Designing a minibinder against a Maricaulis DUF6916 protein

The most distinctive residue of this site is the target's very last one, a glycine with no side chain to offer, only backbone. It belongs to a DUF6916 domain-containing protein from Maricaulis, and the sequence here may be just one domain of it. The binder is a helical minibinder of 69 residues. All structures and binding effects below are computed, and none is measured.

Target: MKKTDQLTAQDFQALVGATFQLAHKPVSLDSVDIREAPTPEHRAPASITFVADEEIDVDHGTHLLSHPELGDHLLHIHRVNGGDKPTYELIIG

Starting binder: SPERLFAIFSGLMRDVLDHPELLDFYGEQKTKIYRALRDGDREGAARVARDAIPRIREALRELERRAAQ

The predicted pose of the binder on its target:
Amino acid sequence: MKKTDQLTAQDFQALVGATFQLAHKPVSLDSVDIREAPTPEHRAPASITFVADEEIDVDHGTHLLSHPELGDHLLHIHRVNGGDKPTYELIIG
Amino acid sequence: SPERLFAIFSGLMRDVLDHPELLDFYGEQKTKIYRALRDGDREGAARVARDAIPRIREALRELERRAAQ
Repeated sequence: MKKTDQLTAQDFQALVGATFQLAHKPVSLDSVDIREAPTPEHRAPASITFVADEEIDVDHGTHLLSHPELGDHLLHIHRVNGGDKPTYELIIG
Repeated sequence: SPERLFAIFSGLMRDVLDHPELLDFYGEQKTKIYRALRDGDREGAARVARDAIPRIREALRELERRAAQ
């Protein structure tokens, strides 16, 4: 399993459509929006969006994100305005 | 340059992971930088990084000092 600072946008892109656990509740990885890296040796920055069927009772801040392929990671994940479903954003890079 | 500031900021994550009390602040700054870049406000993003880097470095130094006592 990678360490949290070694996660890449490509790790998440491979799992679009998969179910993750955010604060021990299910969310679906909806999209990965990858942008050009600021230098060639830098990770490409990305916005990774999860959607849930119901509101997850977490505050803005650092939360546990889990998937069997990636492991467990404490990451800053925040609620964003989405469509009809609760939507959460993780920034990588 | 702004690109250098972004690279320095991003590289601090490795050190921040050793100090969970900094994760919220680091994440908040990363989000501000990303959103500014998304909105075309490169100068704003650079300003966020420029201001955050020394604050994170100072916080890391203080935490490492306390851990050594």

At the start, the binder's first helix lies against the target's Thr4, Asp5, Pro38 and His42. On its second helix, Asp24 hydrogen-bonds to target Thr62, Lys30 reaches the backbone of the terminal Gly93, and Tyr34 rests among target Arg35, Pro45, Ala46, Ser47 and Ile91. Each round makes substitutions in the template, meaning the best design so far.

Engineered into the starting template, D24H is predicted to loosen binding. The binder's Asp24 packs against target Gly61 and hydrogen-bonds to both the backbone and side chain of Thr62. The histidine variant has no reliable docking position, so I can only infer that a bulkier, mostly neutral ring replaces that carboxylate poorly.

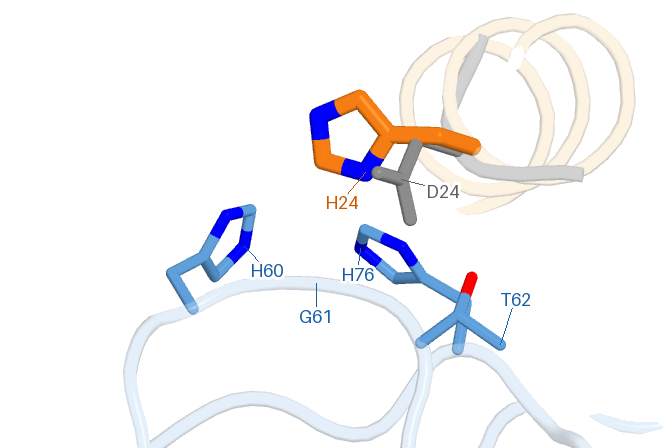
D24H laid onto the earlier pose near target His60, Gly61, Thr62 and His76, with the old side chain gray, the new one orange and target residues blue. Each close-up shows one of several predicted models, with close polar atoms joined by dashes; the description keeps to bonds found in a majority of the models.

Next is H19A, which hurts predicted binding. His19 sits in a binder loop with no steady hold on the target, yet the alanine variant cannot be placed with confidence. Contacts don't explain this, though the histidine may help shape the turn between helices.

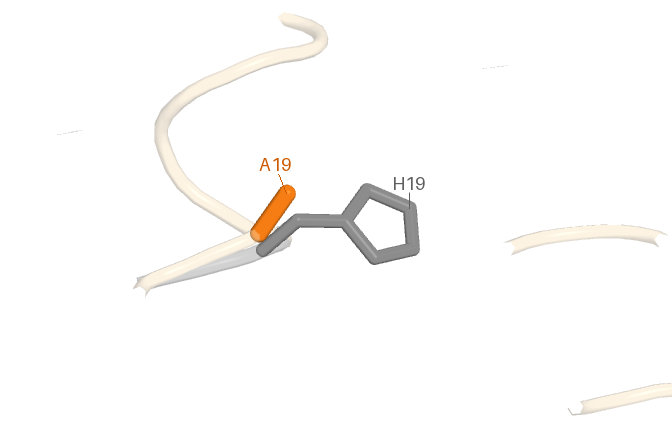
H19A laid onto the earlier pose, with no target residue close enough to draw.

The D24T variant is computed to bind about as well as the template. It docks differently, though: Thr24 leaves target Gly61 and Thr62 and only grazes target Gln10 and Gln13. The tie therefore doesn't show that threonine can do the aspartate's job, and Asp24 stays.

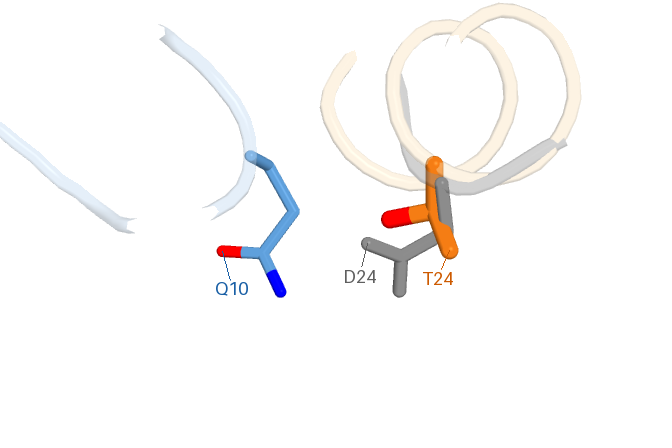
D24T near target Gln10, with the old binder laid onto the new pose.

In silico, the affinity of the R35H plus R42V variant improves over the template. On helix 2, the binder's Arg35 hydrogen-bonds to target His78 and forms a salt bridge with Glu89, whereas His35 keeps just a hydrogen bond to Glu89. Position 42, on helix 3, has no steady target contact either way. Elsewhere, binder Tyr34 gains a hydrogen bond to the target's Ser47 backbone, and Asp24 trades its Thr62 bonds for the Gly61 backbone and His76. A shorter residue at 35 may let the helix settle better, but credit can't be split. Both substitutions enter the template.

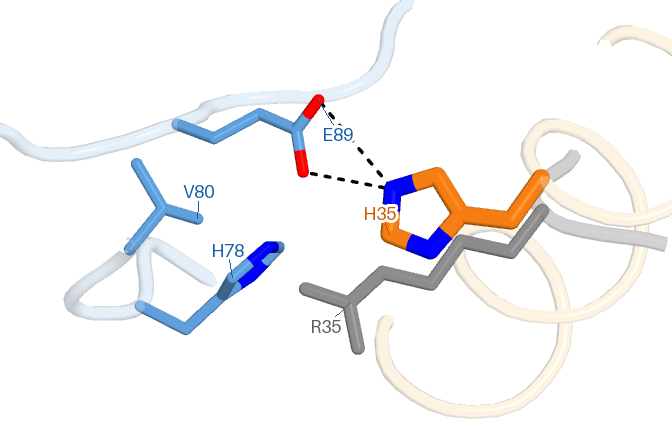
R35H with target His78, Val80 and Glu89.

The predicted effect of A7S with L17I is negative. Both are on helix 1, where Ala7 brushes target His42 and Leu17 packs against Thr4 and Asp5. The variant finds no dependable pose. Serine and the beta-branched isoleucine are both poorer helix formers than the residues they replace, so either could be responsible.

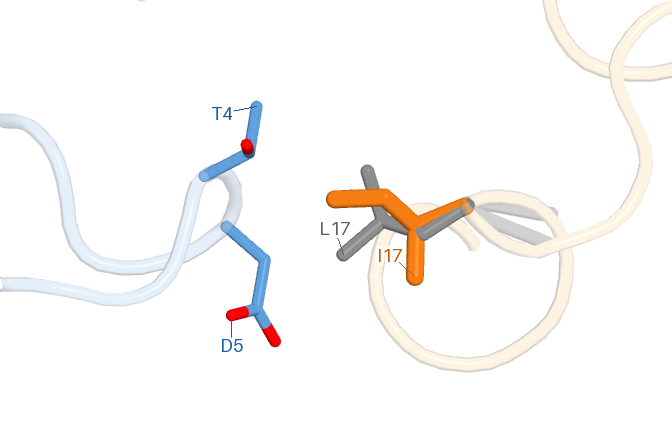
L17I with target Thr4 and Asp5.

Basically, F6H with G27K pushes predicted binding sharply downward. In the template, Phe6 on helix 1 just reaches target His42, and Gly27 on helix 2 just reaches His76. The variant's placement is uncertain. A long lysine may not fit where glycine faces the target, and histidine makes position 6 more polar, but the pair doesn't separate these effects.

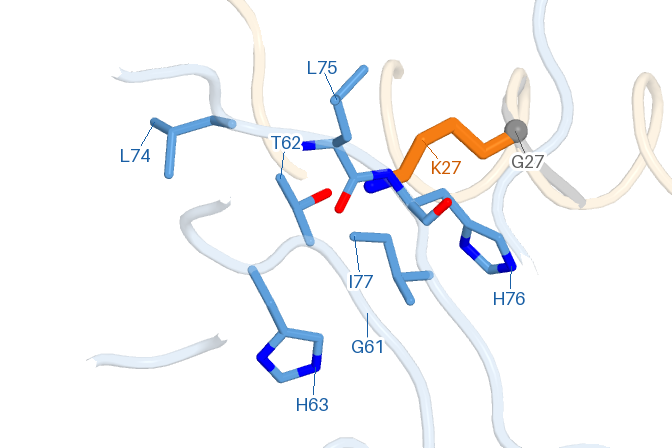
G27K laid onto the earlier pose, with target Gly61 to His63 and Leu74 to Ile77.

Built into the template, R4K and K32A are predicted to tighten binding greatly. Neither original residue holds the target steadily. Afterward, Lys4 on helix 1 skims target Pro38, and Ala32 on helix 2 still has no lasting contact. The changes show up elsewhere: binder Phe6 packs on Pro45, Asp24 returns from the Gly61 backbone and His76 to its Thr62 hydrogen bonds, and Lys30 comes off Ile91. The benefit looks indirect, perhaps through helix stability or seating. Both are carried forward.

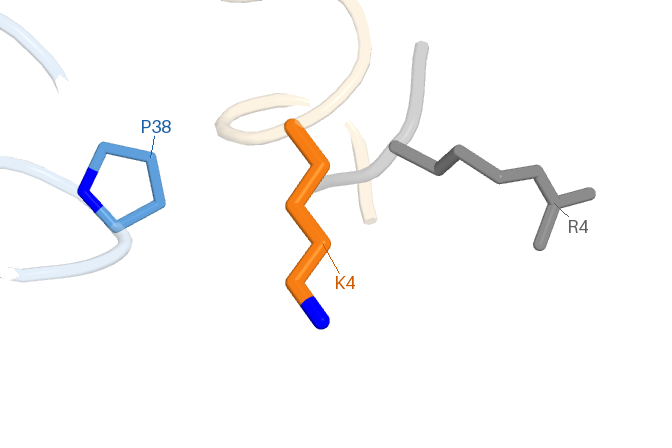
R4K with target Pro38.

The following round tests E3L with E28H, which badly hurts computed binding. Leu3 packs on target Pro38, which Glu3 hardly reaches, and position 28 lies against His76 with either side chain. Binder Lys30 regains Ile91, but Asp24 loses both Thr62 hydrogen bonds. The extra nonpolar contact apparently cannot make up for those bonds or for the removal of two acidic side chains.

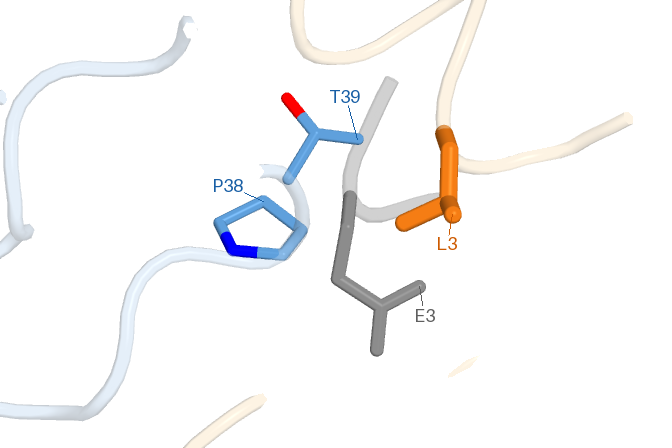
E3L with target Pro38 and Thr39, the old binder laid onto the new pose.

The L23A plus R38H variant is predicted to be a much weaker binder than the template. These helix 2 residues both have jobs: Leu23 packs on target Thr62, and Arg38 forms a salt bridge with Glu89. No trustworthy pose emerges for the variant. Alanine presumably falls short of the threonine, while histidine lacks arginine's reach and dependable charge.

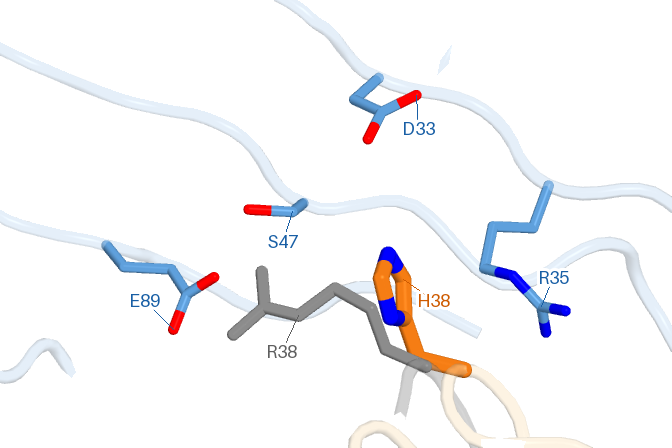
R38H with target Asp33, Arg35, Ser47 and Glu89.

For D24E with T31S, computed affinity declines relative to the template. Glu24 still lies against target Gly61 but makes neither hydrogen bond to Thr62, suggesting that the right charge is not enough at the wrong length. Binder Thr31 packs on His78 and Ile91, while serine, a methyl group smaller, only brushes those two and His76. Either loss could matter.

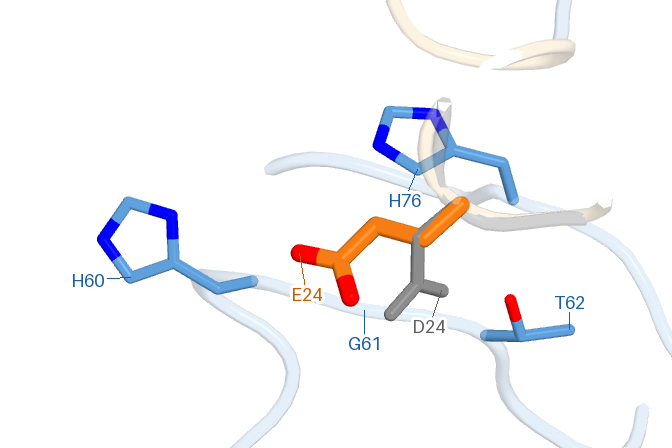
D24E with target His60, Gly61, Thr62 and His76.

The modelled effect of M13Q on binding is positive. Met13 on helix 1 packs against target Asp5. Glutamine keeps that contact and adds a hydrogen bond to Arg43. With a single substitution the reading is cleaner: an amide of similar length seems to suit this spot between charged residues better than a nonpolar thioether. Gln13 joins the template.

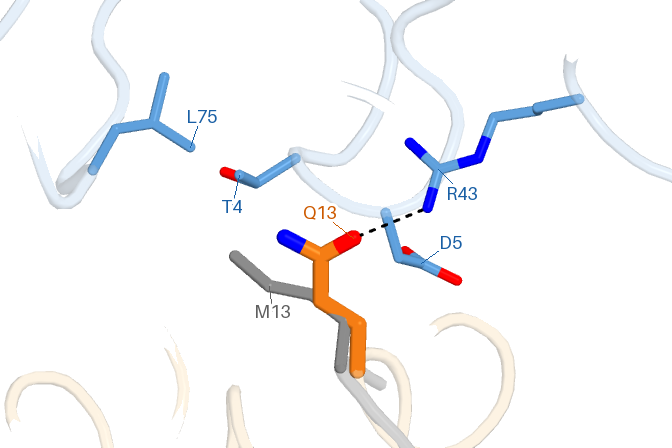
M13Q with target Thr4, Asp5, Arg43 and Leu75.

Together, E3Y and L37Y push predicted binding downward. Tyr3 packs on target Pro38. On helix 2, Leu37 only grazes target Arg35, whereas Tyr37 hydrogen-bonds to the Glu36 backbone and also packs on Pro38. Binder Ser10 picks up His42 and Asp24 adds a backbone bond to Thr62, but Phe6 moves from Pro45 and Gly93 to Pro38, and Arg14 leaves Asp5. The new rings may draw helix 1 out of a better position.

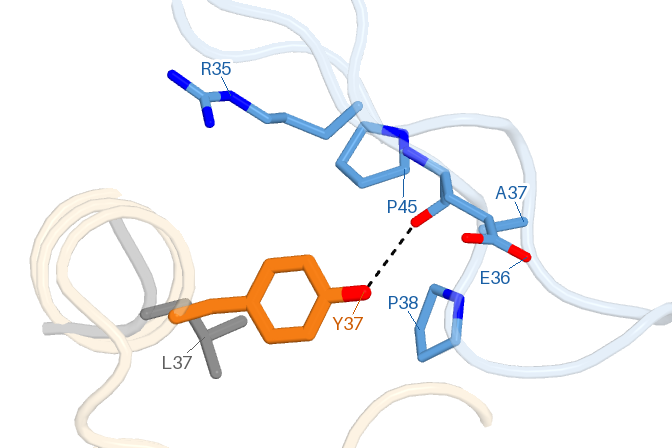
L37Y with target Arg35 to Pro38 and Pro45.

Introduced alone, E3F is predicted to loosen binding substantially. Phe3 covers target Pro38 and Thr39, far more than the glutamate does, yet binder Phe6 again loses Pro45 and Gly93. Tyr34 swaps its bond to the Ser47 backbone for one to Asp33, and Lys30 picks up Ile91. This isolates position 3, where a hydrophobic grip on the loop seems to cost better contacts nearby.

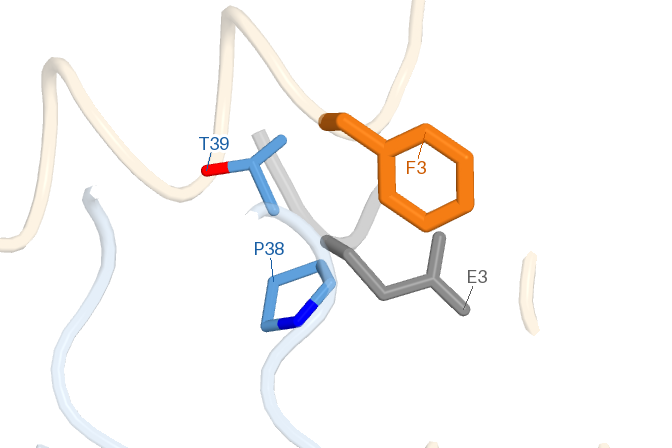
E3F with target Pro38 and Thr39, the old binder laid onto the new pose.

Then comes L17I with H35R, which greatly hurts modelled binding. Ile17 keeps target Thr4 but loses the Asp5 contact that leucine makes. Binder Arg35 restores its hydrogen bond to His78 and salt bridge with Glu89, replacing histidine's hydrogen bond and packing with Glu89. So a salt bridge is no guarantee of progress. The result fits both earlier rounds involving these positions, although neither substitution is ever tested alone.

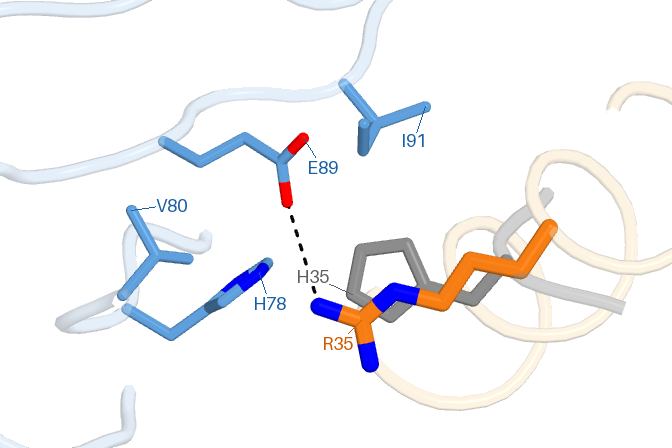
H35R with target His78, Val80, Glu89 and Ile91.

The F6M variant is expected to be a far weaker binder than the template. Phe6 packs on target Pro45 and Gly93, while methionine makes no steady contact. Binder Tyr34 also loses its Ser47 bond and His35 its packing on Glu89, despite new contacts from Lys30 to Ile91, Tyr34 to Asp33 and Arg38 to target Arg35. A flat, nonpolar ring probably suits proline and bare backbone better than a flexible chain or the polar histidine tried earlier.

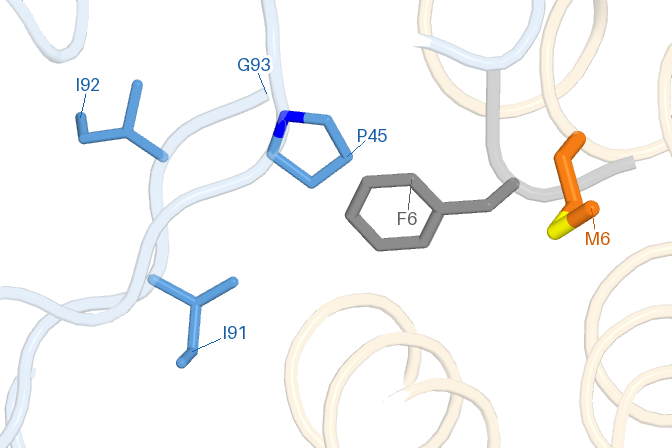
F6M with target Pro45, Ile91, Ile92 and Gly93.

In silico, the S10Q variant's affinity falls well below the template's. Ser10 on helix 1 hydrogen-bonds to the backbone of target Gly93. Glutamine bonds to the Arg43 backbone instead and packs on Arg43 and Gly93. Binder Phe6 shifts from Pro45 and Gly93 to Pro38, and His35 loses its Glu89 packing, while Glu3 gains Thr39 and Lys30 gains Ile91. The longer side chain seems to displace the helix without enough in return.

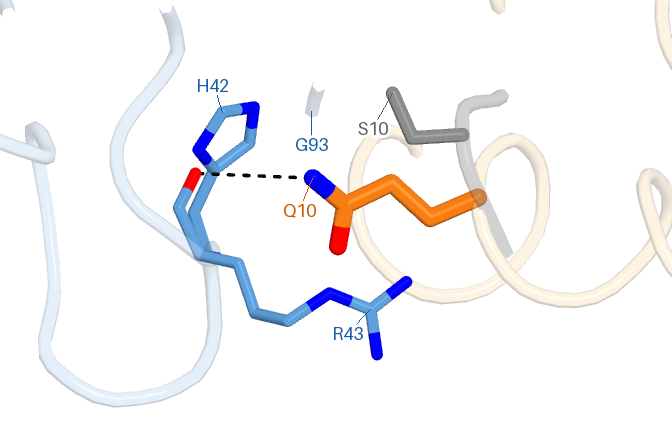
S10Q with target His42, Arg43 and Gly93.

The computed effect of E3M with T31H is strongly negative. Met3 packs on target Pro38. His31 extends threonine's His78 and Ile91 contacts to His76, Glu89 and Leu90 and bonds to the His76 backbone, while binder Glu28 gains bonds to His76 and His78. Yet Phe6 loses Pro45 and Gly93, and His35 loses its Glu89 packing. The imidazole may crowd the interface, though position 3 could explain the drop too.

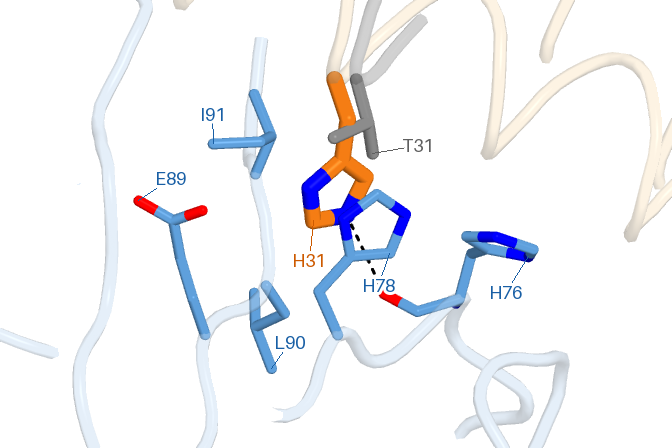
T31H with target His76, His78, Glu89, Leu90 and Ile91.

Basically, A7L with S10D leaves predicted binding where it is. Leu7 adds target Glu41 to alanine's His42 contact. Asp10 gives up serine's bond to the Gly93 backbone, but packs on His42, Arg43 and Gly93 and forms a salt bridge with Arg43. Binder Phe6 trades Pro45 and Gly93 for Pro38 and a backbone bond to His42, and His35 loses its Glu89 packing. Unlike glutamine, aspartate brings a complementary charge, which with Leu7 may offset the losses. The template is unchanged.

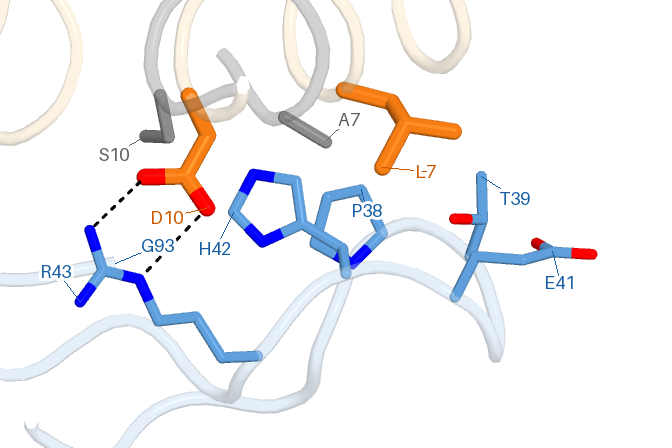
S10D and A7L with target Pro38, Thr39, Glu41, His42, Arg43 and Gly93.

The best design overall is the template that emerges from the M13Q round, carrying R4K, M13Q, K32A, R35H and R42V. It is predicted to bind far better than the start, with a confidently modelled interface.

Final binder: SPEKLFAIFSGLQRDVLDHPELLDFYGEQKTAIYHALRDGDVEGAARVARDAIPRIREALRELERRAAQ

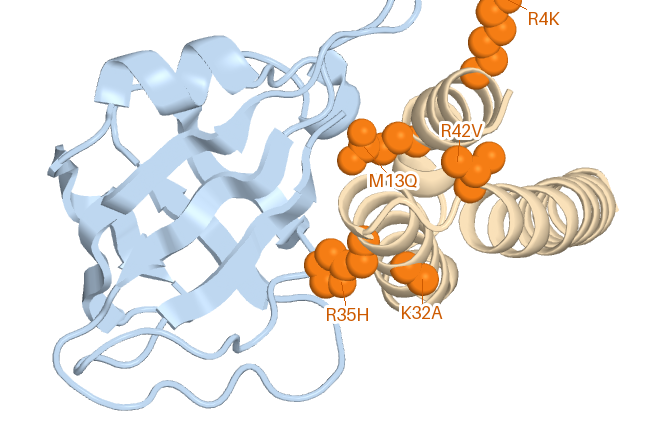
The whole final complex, target pale blue and binder pale orange, with side chains that differ from the start as orange spheres.

So what does this target want? On binder helix 1, the predictions favor phenylalanine at 6 against target Pro45 and Gly93, serine at 10 for the Gly93 backbone, and glutamine at 13 for Arg43. Aspartate at 10 is tolerated alongside Leu7. On helix 2, they favor aspartate at 24 for target Thr62, with Tyr34 retained throughout against Pro45, Ser47 and Ile91. Paired substitutions give softer support for leucines at 17 and 23, glycine at 27, threonine at 31, and His35 with Arg38 facing target Glu89. Positions with little or no contact matter too, so Lys4, His19, Ala32 and Val42 are worth keeping.

The predictions disfavor hydrophobic residues at binder position 3, glutamine at 10 and, less certainly, extra bulk at 27, 31 or 37. Judge a substitution by the whole interface, because a side chain that gains contacts here often comes with losses at Phe6 or Asp24.